Researcher: A phenylalanine in a surface loop marks this site on the target, a DUF3768 domain-containing protein, and several arginines lie nearby.

The target sequence is: MDASSHEQSTLIRDMNDAFRRTFAGGLVMTTQGVRDLPNDRQRQLLQALRSFNEFSEDNDPYGEHDFGAVTVGDDRFFWKIDYYDTDLAGHSPDATDPAVTRRVMTLMRADEY

The starting minibinder, 78 residues long, is: MSEKYKLVEKVAKEVDPDAKVEASDEDNEMFNLKSSKPEEVAEAIAEKLPGYSYEEEDDYAELFDADGKFLGIAIKLQ

Here is the predicted structure of the unmutated complex.
């Protein structure tokens, strides 16, 4: 594991991709707007999140794969991954180190944030 | 929902004492359930809590309450 800036971004991206695809390795949070969706829409959102791959230089300039927008039916949603310390009190001291990081992925309607 | 959370957590820990249930929304109406055997935990929830059910996906199970409302996901502990 290299500590260079590019290699750190690649390591963070790989961790974020694994978390987004499997939901393992962090906490998946939903806003009220997502919770209030019909069951089928919530399930479709989870599947869209797992299959999401629409990253570009415009929307993901650092290559961390920590944010995206998905459309399910006529509704648009954002998802994002934040890196907290293990107490959820502030930023993680090292997002590449799972021992000091709590990853939280939040799913929200686009009009909520 | 805190009552649903407590019921689910009790059943989950009877199957897997190391299971963790964490609220996944601000109102404690949904949760993530983590276990080394999430399908077995989900099955037990559906057996012991009247009307509850689950559906399997590749890497997780979806949980539903007695009204059919989505409660969250049961995830294999890595």
């Amino acid at each position: 594991m290299d500590a260079s800036s590019h290699e750190q971004s690649t390591l963070i991206r790989d961790m974020n991709d694994a978390f987004r695809r499997t939901f393992a390795g962090g906490l998946v949070m939903t806003t009220q707007g997502v919770r209030d969706l019909p069951n089928d829409r919530q399930r479709q959102l989870l599947q869209a999140l797992r299959s999401f791959n629409e990253f570009s230089e415009d929307n993901d300039p650092y290559g961390e794969h920590d944010f995206g927008a998905v459309t399910v039916g006529d509704d648009r949603f954002f998802w994002k991954i934040d890196y907290y310390d293990t107490d959820l009190a502030g930023h993680s001291p090292d997002a590449t180190d799972p021992a000091v990081t709590r990853r939280v992925m939040t799913l929200m309607r686009a009009d909520e944030y | 929902m805190s009552e649903k959370y407590k019921l689910v957590e009790k059943v989950a820990k009877e199957v897997d004492p190391d299971a963790k249930v964490e609220a996944s929304d601000e109102d404690n109406e949904m949760f993530n359930l983590k276990s080394s055997k999430p399908e077995e935990v989900a099955e037990a929830i559906a057996e012991k809590l009247p009307g509850y059910s689950y559906e399997e996906e590749d890497d997780y199970a979806e949980l539903f309450d007695a009204d059919g409302k989505f409660l969250g996901i049961a995830i294999k502990l890595q």

How do they meet?

Modeller: The binder's Tyr60, Ile73 and Ile75 gather around that phenylalanine, Phe23. Its second strand meets target residues Gly26 to Val28, and its acidic side chains pair with the target's Arg35, Arg43, Arg50 and Arg102. All structures and binding effects here are computed, not measured, and may be mistaken. Each step is compared with the parent, the best design so far.

Researcher: What happens with binder Ile73 to Tyr?

Modeller: Ile73, on the fifth strand, rests against the target's Phe23. The mutation is expected to hurt badly. No reliable bound arrangement emerges, so I can only infer that the larger ring lacks room.

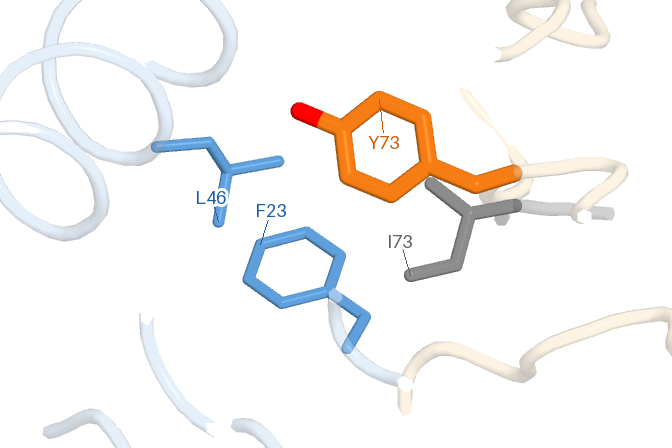
Ile73 to Tyr near target Phe23 and Leu46, with the old side chain gray, the new one orange and target residues blue. Throughout, dashed lines are the polar contacts of just the one model drawn; the text follows the consensus of the predictions, so the two can differ.

Researcher: And Ile75 to Val, on the same strand?

Modeller: Ile75 touches the target's Phe23 and Ala24. This is expected to help, and Val75 joins the parent. Valine keeps the Phe23 contact, while binder Asp59 now reaches target Thr22. A shorter side chain may let the target loop settle closer.

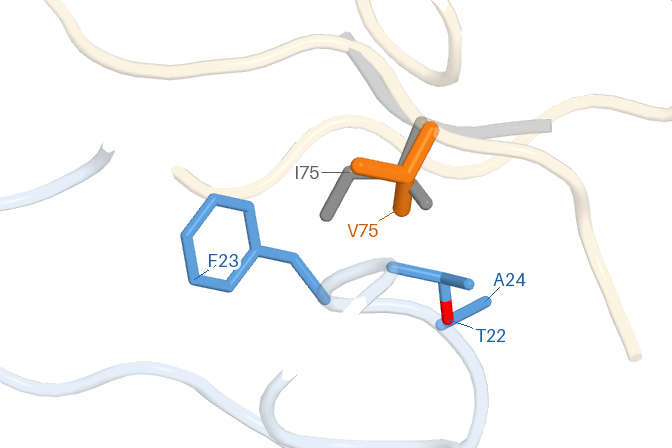
Ile75 to Val, with target Thr22, Phe23 and Ala24.

Researcher: What about Ala23 to Pro in the binder's first strand?

Modeller: That alanine only grazes the target's Leu27 and Met29. Binding is expected to stay about level, so the parent stands. Proline is just as peripheral, which may be why, though binder Glu29 gains contact with target Arg35.

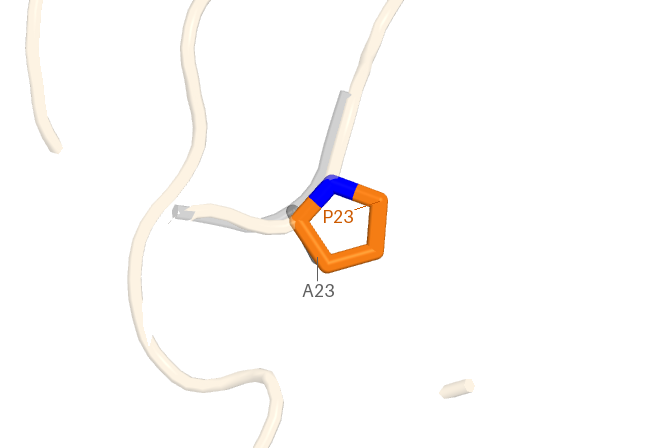
Binder Ala23 to Pro, with no target residue near enough to draw.

Researcher: Suppose Lys34 to Phe comes together with Val41 to Thr.

Modeller: Lys34, on the second strand, hydrogen-bonds to the target's Gly26 backbone but sits near the similarly charged Arg102. Val41, in the binder's second helix, makes no lasting target contact. The pair is expected to help, and both carry forward. Phe34 lies against target Gly26 and Leu27. Trading charge repulsion for nonpolar packing is a plausible reason, but neither mutation is tested alone.

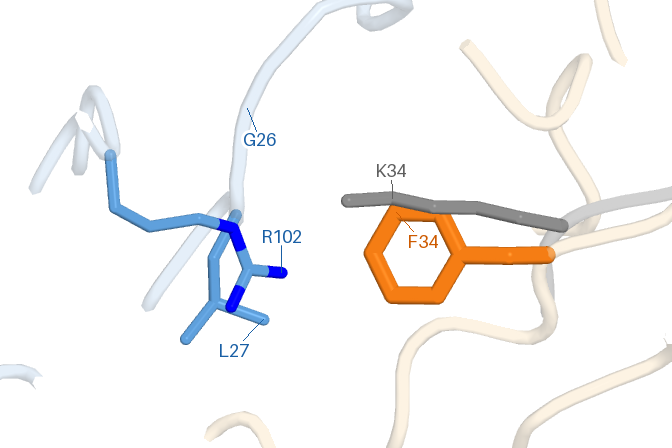
Lys34 to Phe, with target Gly26, Leu27 and Arg102.

Researcher: How does Tyr60 to Arg fare?

Modeller: From a binder loop, Tyr60 leans on the target's Phe23 and Arg50 and hydrogen-bonds to Gln47. Replacing it is expected to hurt greatly, and the binder can no longer be placed with confidence. Probably arginine both forfeits the ring's packing and brings positive charge beside Arg50.

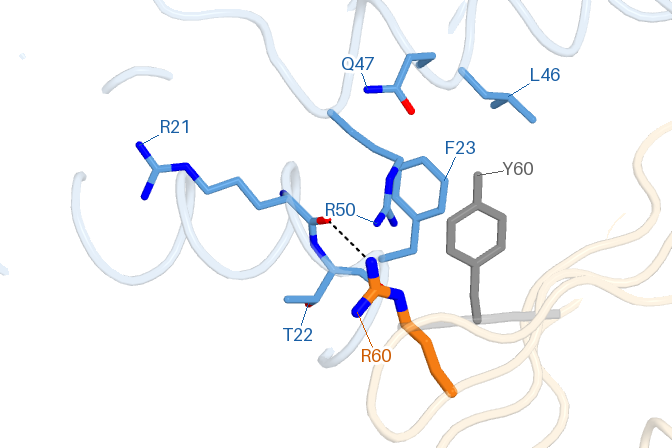
Tyr60 to Arg, with target residues including Phe23, Gln47 and Arg50.

Researcher: What if Ala23 to Pro returns alongside Asn32 to Gln?

Modeller: Binder Ala23 is still marginal. Asn32, on the second strand, contacts the target's Leu27 and Val28 and hydrogen-bonds to the Val28 backbone. Together they are expected to help, and both enter the parent. Gln32 bonds to the backbone of Gly26 as well as Val28, and still touches Leu27. Since proline alone changes little in an earlier parent, the amide's longer reach is the likelier cause.

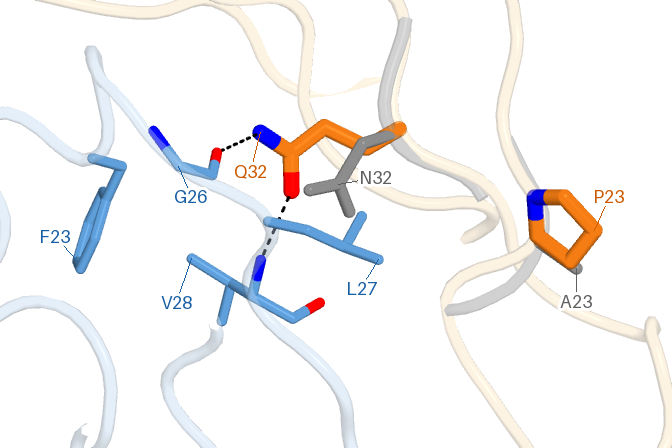
Asn32 to Gln and Ala23 to Pro, with target Phe23, Gly26, Leu27 and Val28.

Researcher: Then binder Gln32 to Glu, which has nearly the same shape?

Modeller: The glutamine bridges the target backbone at Gly26 and Val28. This mutation is expected to hurt. Glutamate keeps the Val28 bond but loses the one to Gly26, presumably because a carboxylate accepts hydrogen bonds and cannot donate to a backbone carbonyl.

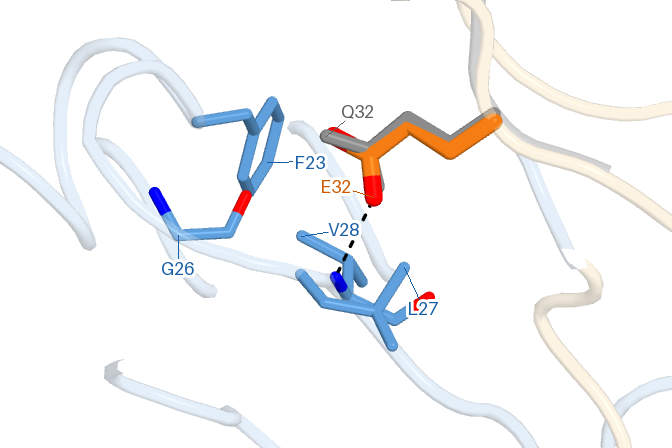
Binder Gln32 to Glu, with target Phe23, Gly26, Leu27 and Val28.

Researcher: What does Val75 to Met do?

Modeller: Val75 sits against the target's Phe23. Methionine is expected to hurt severely. It still touches Phe23, but binder Phe34 leaves target Gly26 and Leu27, and binder Asp59 leaves Thr22. The longer chain seems to wedge the loop away, which fits valine also outdoing isoleucine.

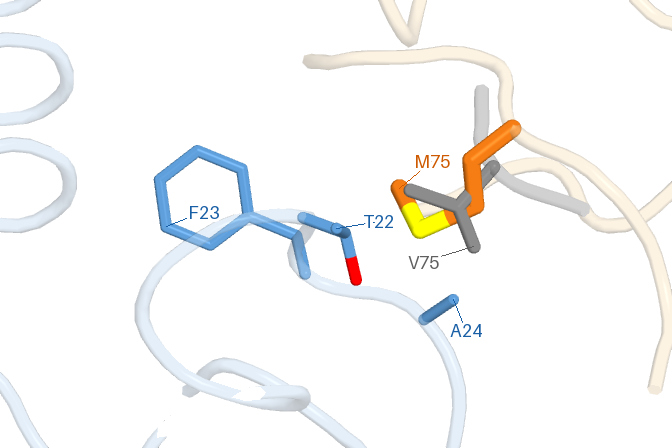
Val75 to Met, with target Thr22, Phe23 and Ala24.

Researcher: And Phe34 to Ile with Asp59 to Asn?

Modeller: Phe34 covers the target's Gly26 and Leu27, while Asp59, in a binder loop, touches Thr22 and forms a salt bridge with Arg50. This step is expected to hurt a great deal. Ile34 has no stable hold on the target. Asn59 hydrogen-bonds to Arg50 and the Thr22 backbone, but the charge pairing is gone. Either loss, or both, could be responsible.

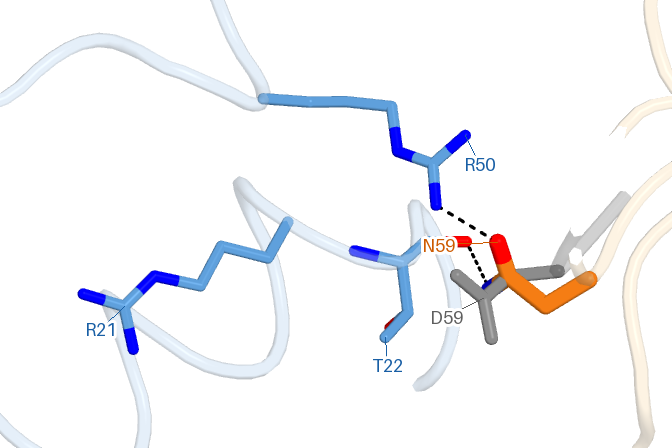
Asp59 to Asn, with target Arg21, Thr22 and Arg50.

Researcher: How about binder Gln32 to Leu?

Modeller: Besides its backbone bonds, the glutamine rests on the target's Leu27. Leucine is expected to hurt sharply. There is no trustworthy complex to inspect, but a nonpolar side chain would likely leave those backbone groups without a partner.

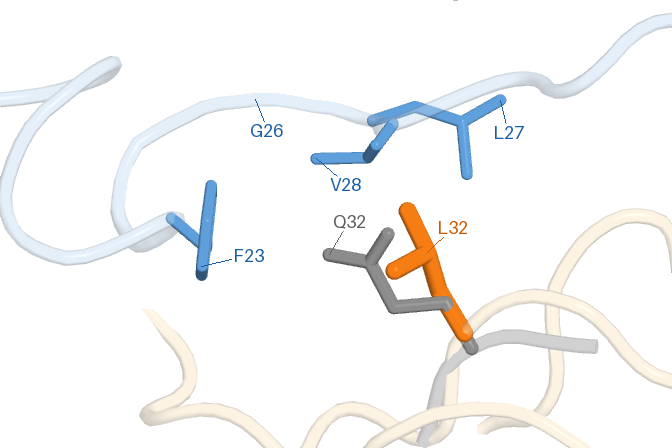
Binder Gln32 to Leu, laid onto the parent's pose, with target Phe23, Gly26, Leu27 and Val28.

Researcher: What follows from two charge reversals, Asp27 to Arg and Lys76 to Glu?

Modeller: Asp27, in a binder loop, pairs with the target's Arg35, and Lys76, on the fifth strand, just brushes Ala24. The net effect is expected to be negligible, so neither is kept. Arg27 hydrogen-bonds to the target's own Gln32, while the binder's Gln32 gains a bond to the target's Phe23 backbone. These may offset the lost salt bridge.

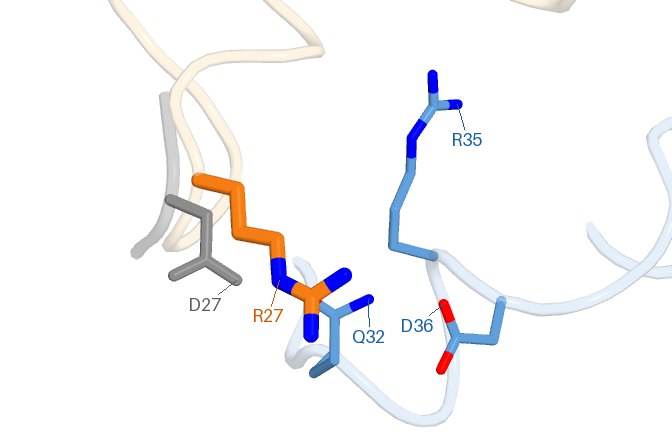
Asp27 to Arg, with target Gln32, Arg35 and Asp36.

Researcher: And Ser24 to Ala, in that same binder loop?

Modeller: Ser24 bonds to the target's Thr30, backbone to backbone. No real change is expected, and serine stays. Alanine makes the same bond, which suggests the hydroxyl matters little.

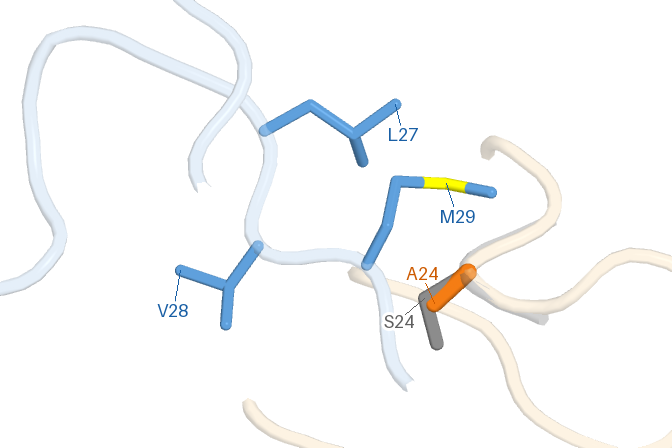
Ser24 to Ala, with target Leu27, Val28 and Met29.

Researcher: What of Glu29 to Gly combined with binder Gln32 to Phe?

Modeller: In the parent, loop residue Glu29 forms a salt bridge with target Arg35, and Gln32 holds the target backbone at Gly26 and Val28. The combination is expected to hurt heavily. Phe32 finds the target's Phe23, Val28 and Leu46, but Gly29 scarcely reaches Arg35. Binder Asp25 also loses Arg35, and Ser24 loses its backbone bond to Thr30. New nonpolar packing apparently cannot repay the polar losses, though the blame cannot be divided between the mutations.

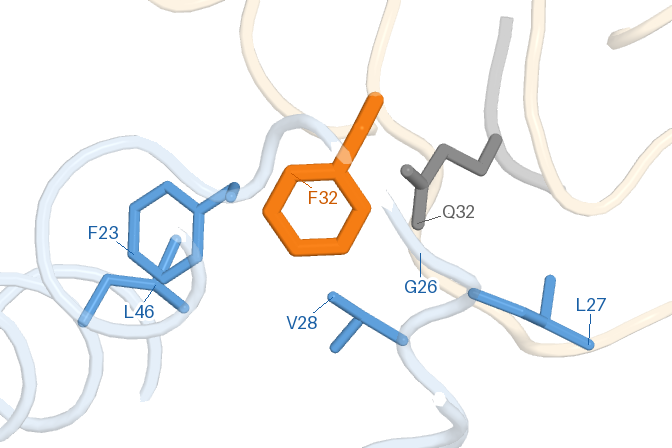
Binder Gln32 to Phe, with target residues including Phe23, Val28 and Leu46.

Researcher: Where does Met30 to Asp lead?

Modeller: Met30, in the binder loop, lies along the target's Arg35. Aspartate is expected to hurt. It touches Arg35 without forming a salt bridge, and packing is lost between binder Asp27 and Arg35 and between binder Phe70 and target Leu46. With acids already nearby, methionine's nonpolar length may be worth more than another charge.

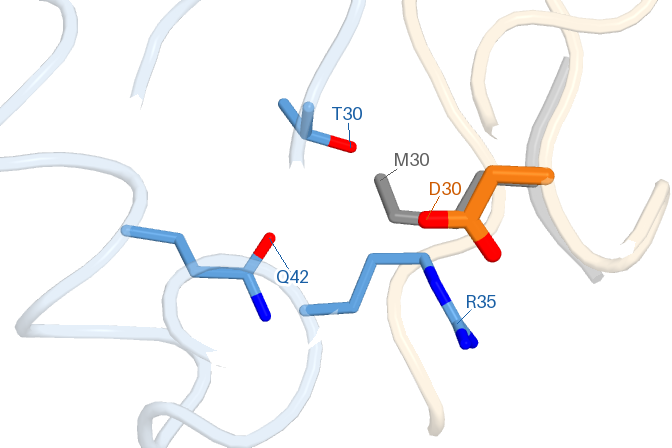
Met30 to Asp, with target Thr30, Arg35 and Gln42.

Researcher: And Ile73 to Val with Lys76 to Gln?

Modeller: Ile73 presses on the target's Phe23, and Lys76 hardly meets Ala24. The step is expected to be roughly neutral and is not carried forward. Val73 only skims Phe23 and Leu46, and Gln76 stays marginal. Salt bridges to target Arg43 and Arg102 disappear, but new contacts with Leu27 and Val28 may compensate.

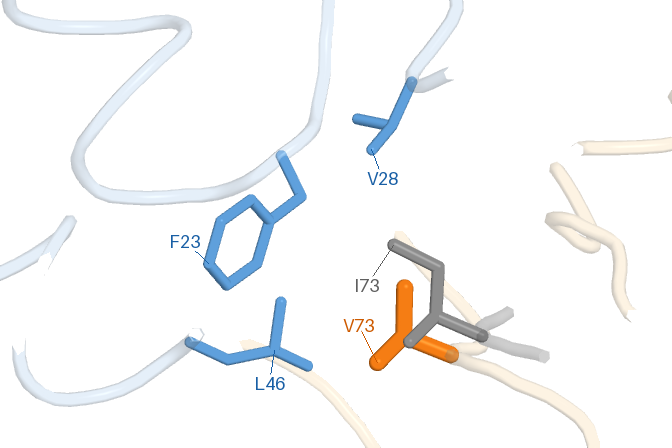
Ile73 to Val, with target Phe23, Val28 and Leu46.

Researcher: What about Tyr5 to Leu, in the binder's first helix?

Modeller: Tyr5 has no persistent contact with the target. The mutation is expected to help, and it is kept. Leu5 has none either, although binder Gln32 gains a bond to the target's Phe23 backbone. That bond also appears in a neutral step, so the contacts do not really explain the gain.

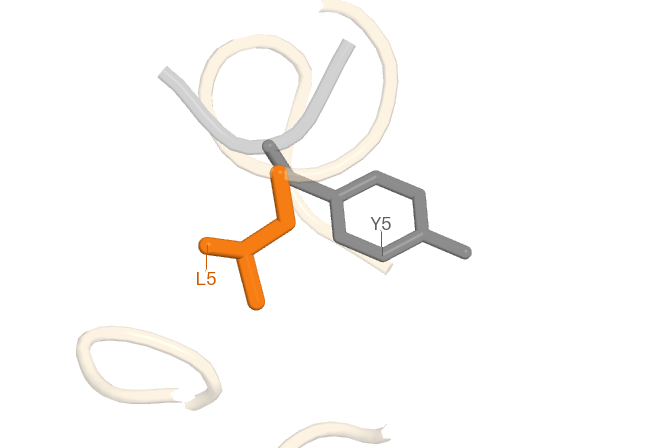
Tyr5 to Leu, with no target residue close enough to show.

Researcher: Which design comes out best overall?

Modeller: The one carrying Tyr5 to Leu, Ala23 to Pro, Asn32 to Gln, Lys34 to Phe, Val41 to Thr and Ile75 to Val. It is predicted to be far better than the start, with a confidently modelled interface.

Its sequence is: MSEKLKLVEKVAKEVDPDAKVEPSDEDNEMFQLFSSKPEETAEAIAEKLPGYSYEEEDDYAELFDADGKFLGIAVKLQ

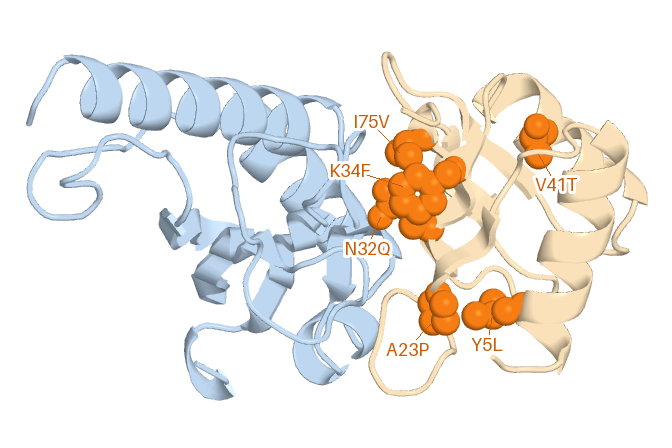
The whole final complex, with the target pale blue, the binder pale orange and side chains that differ from the start as orange spheres.

Researcher: So what does this target want from a binder?

Modeller: The predictions favor glutamine at binder position 32, where a long amide can bond to the target backbone at Phe23, Gly26 and Val28. Around Phe23 they favor Tyr60 and compact nonpolar side chains, with valine at 75 and isoleucine, or perhaps valine, at 73. Binder Phe34 over Gly26 and Leu27, and Asp59 facing Arg50, also look favorable, though the evidence comes from paired mutations.

Further out, the favored design sets acids against the target's arginines and keeps Met30 along Arg35, although not every salt bridge seems essential. Its Phe64 and Phe70 rest on the target helix bearing Asn39, but no step tests them. The predictions argue against acidic or nonpolar replacements at binder position 32, larger side chains at 73 and 75, arginine at 60 and aspartate at 30.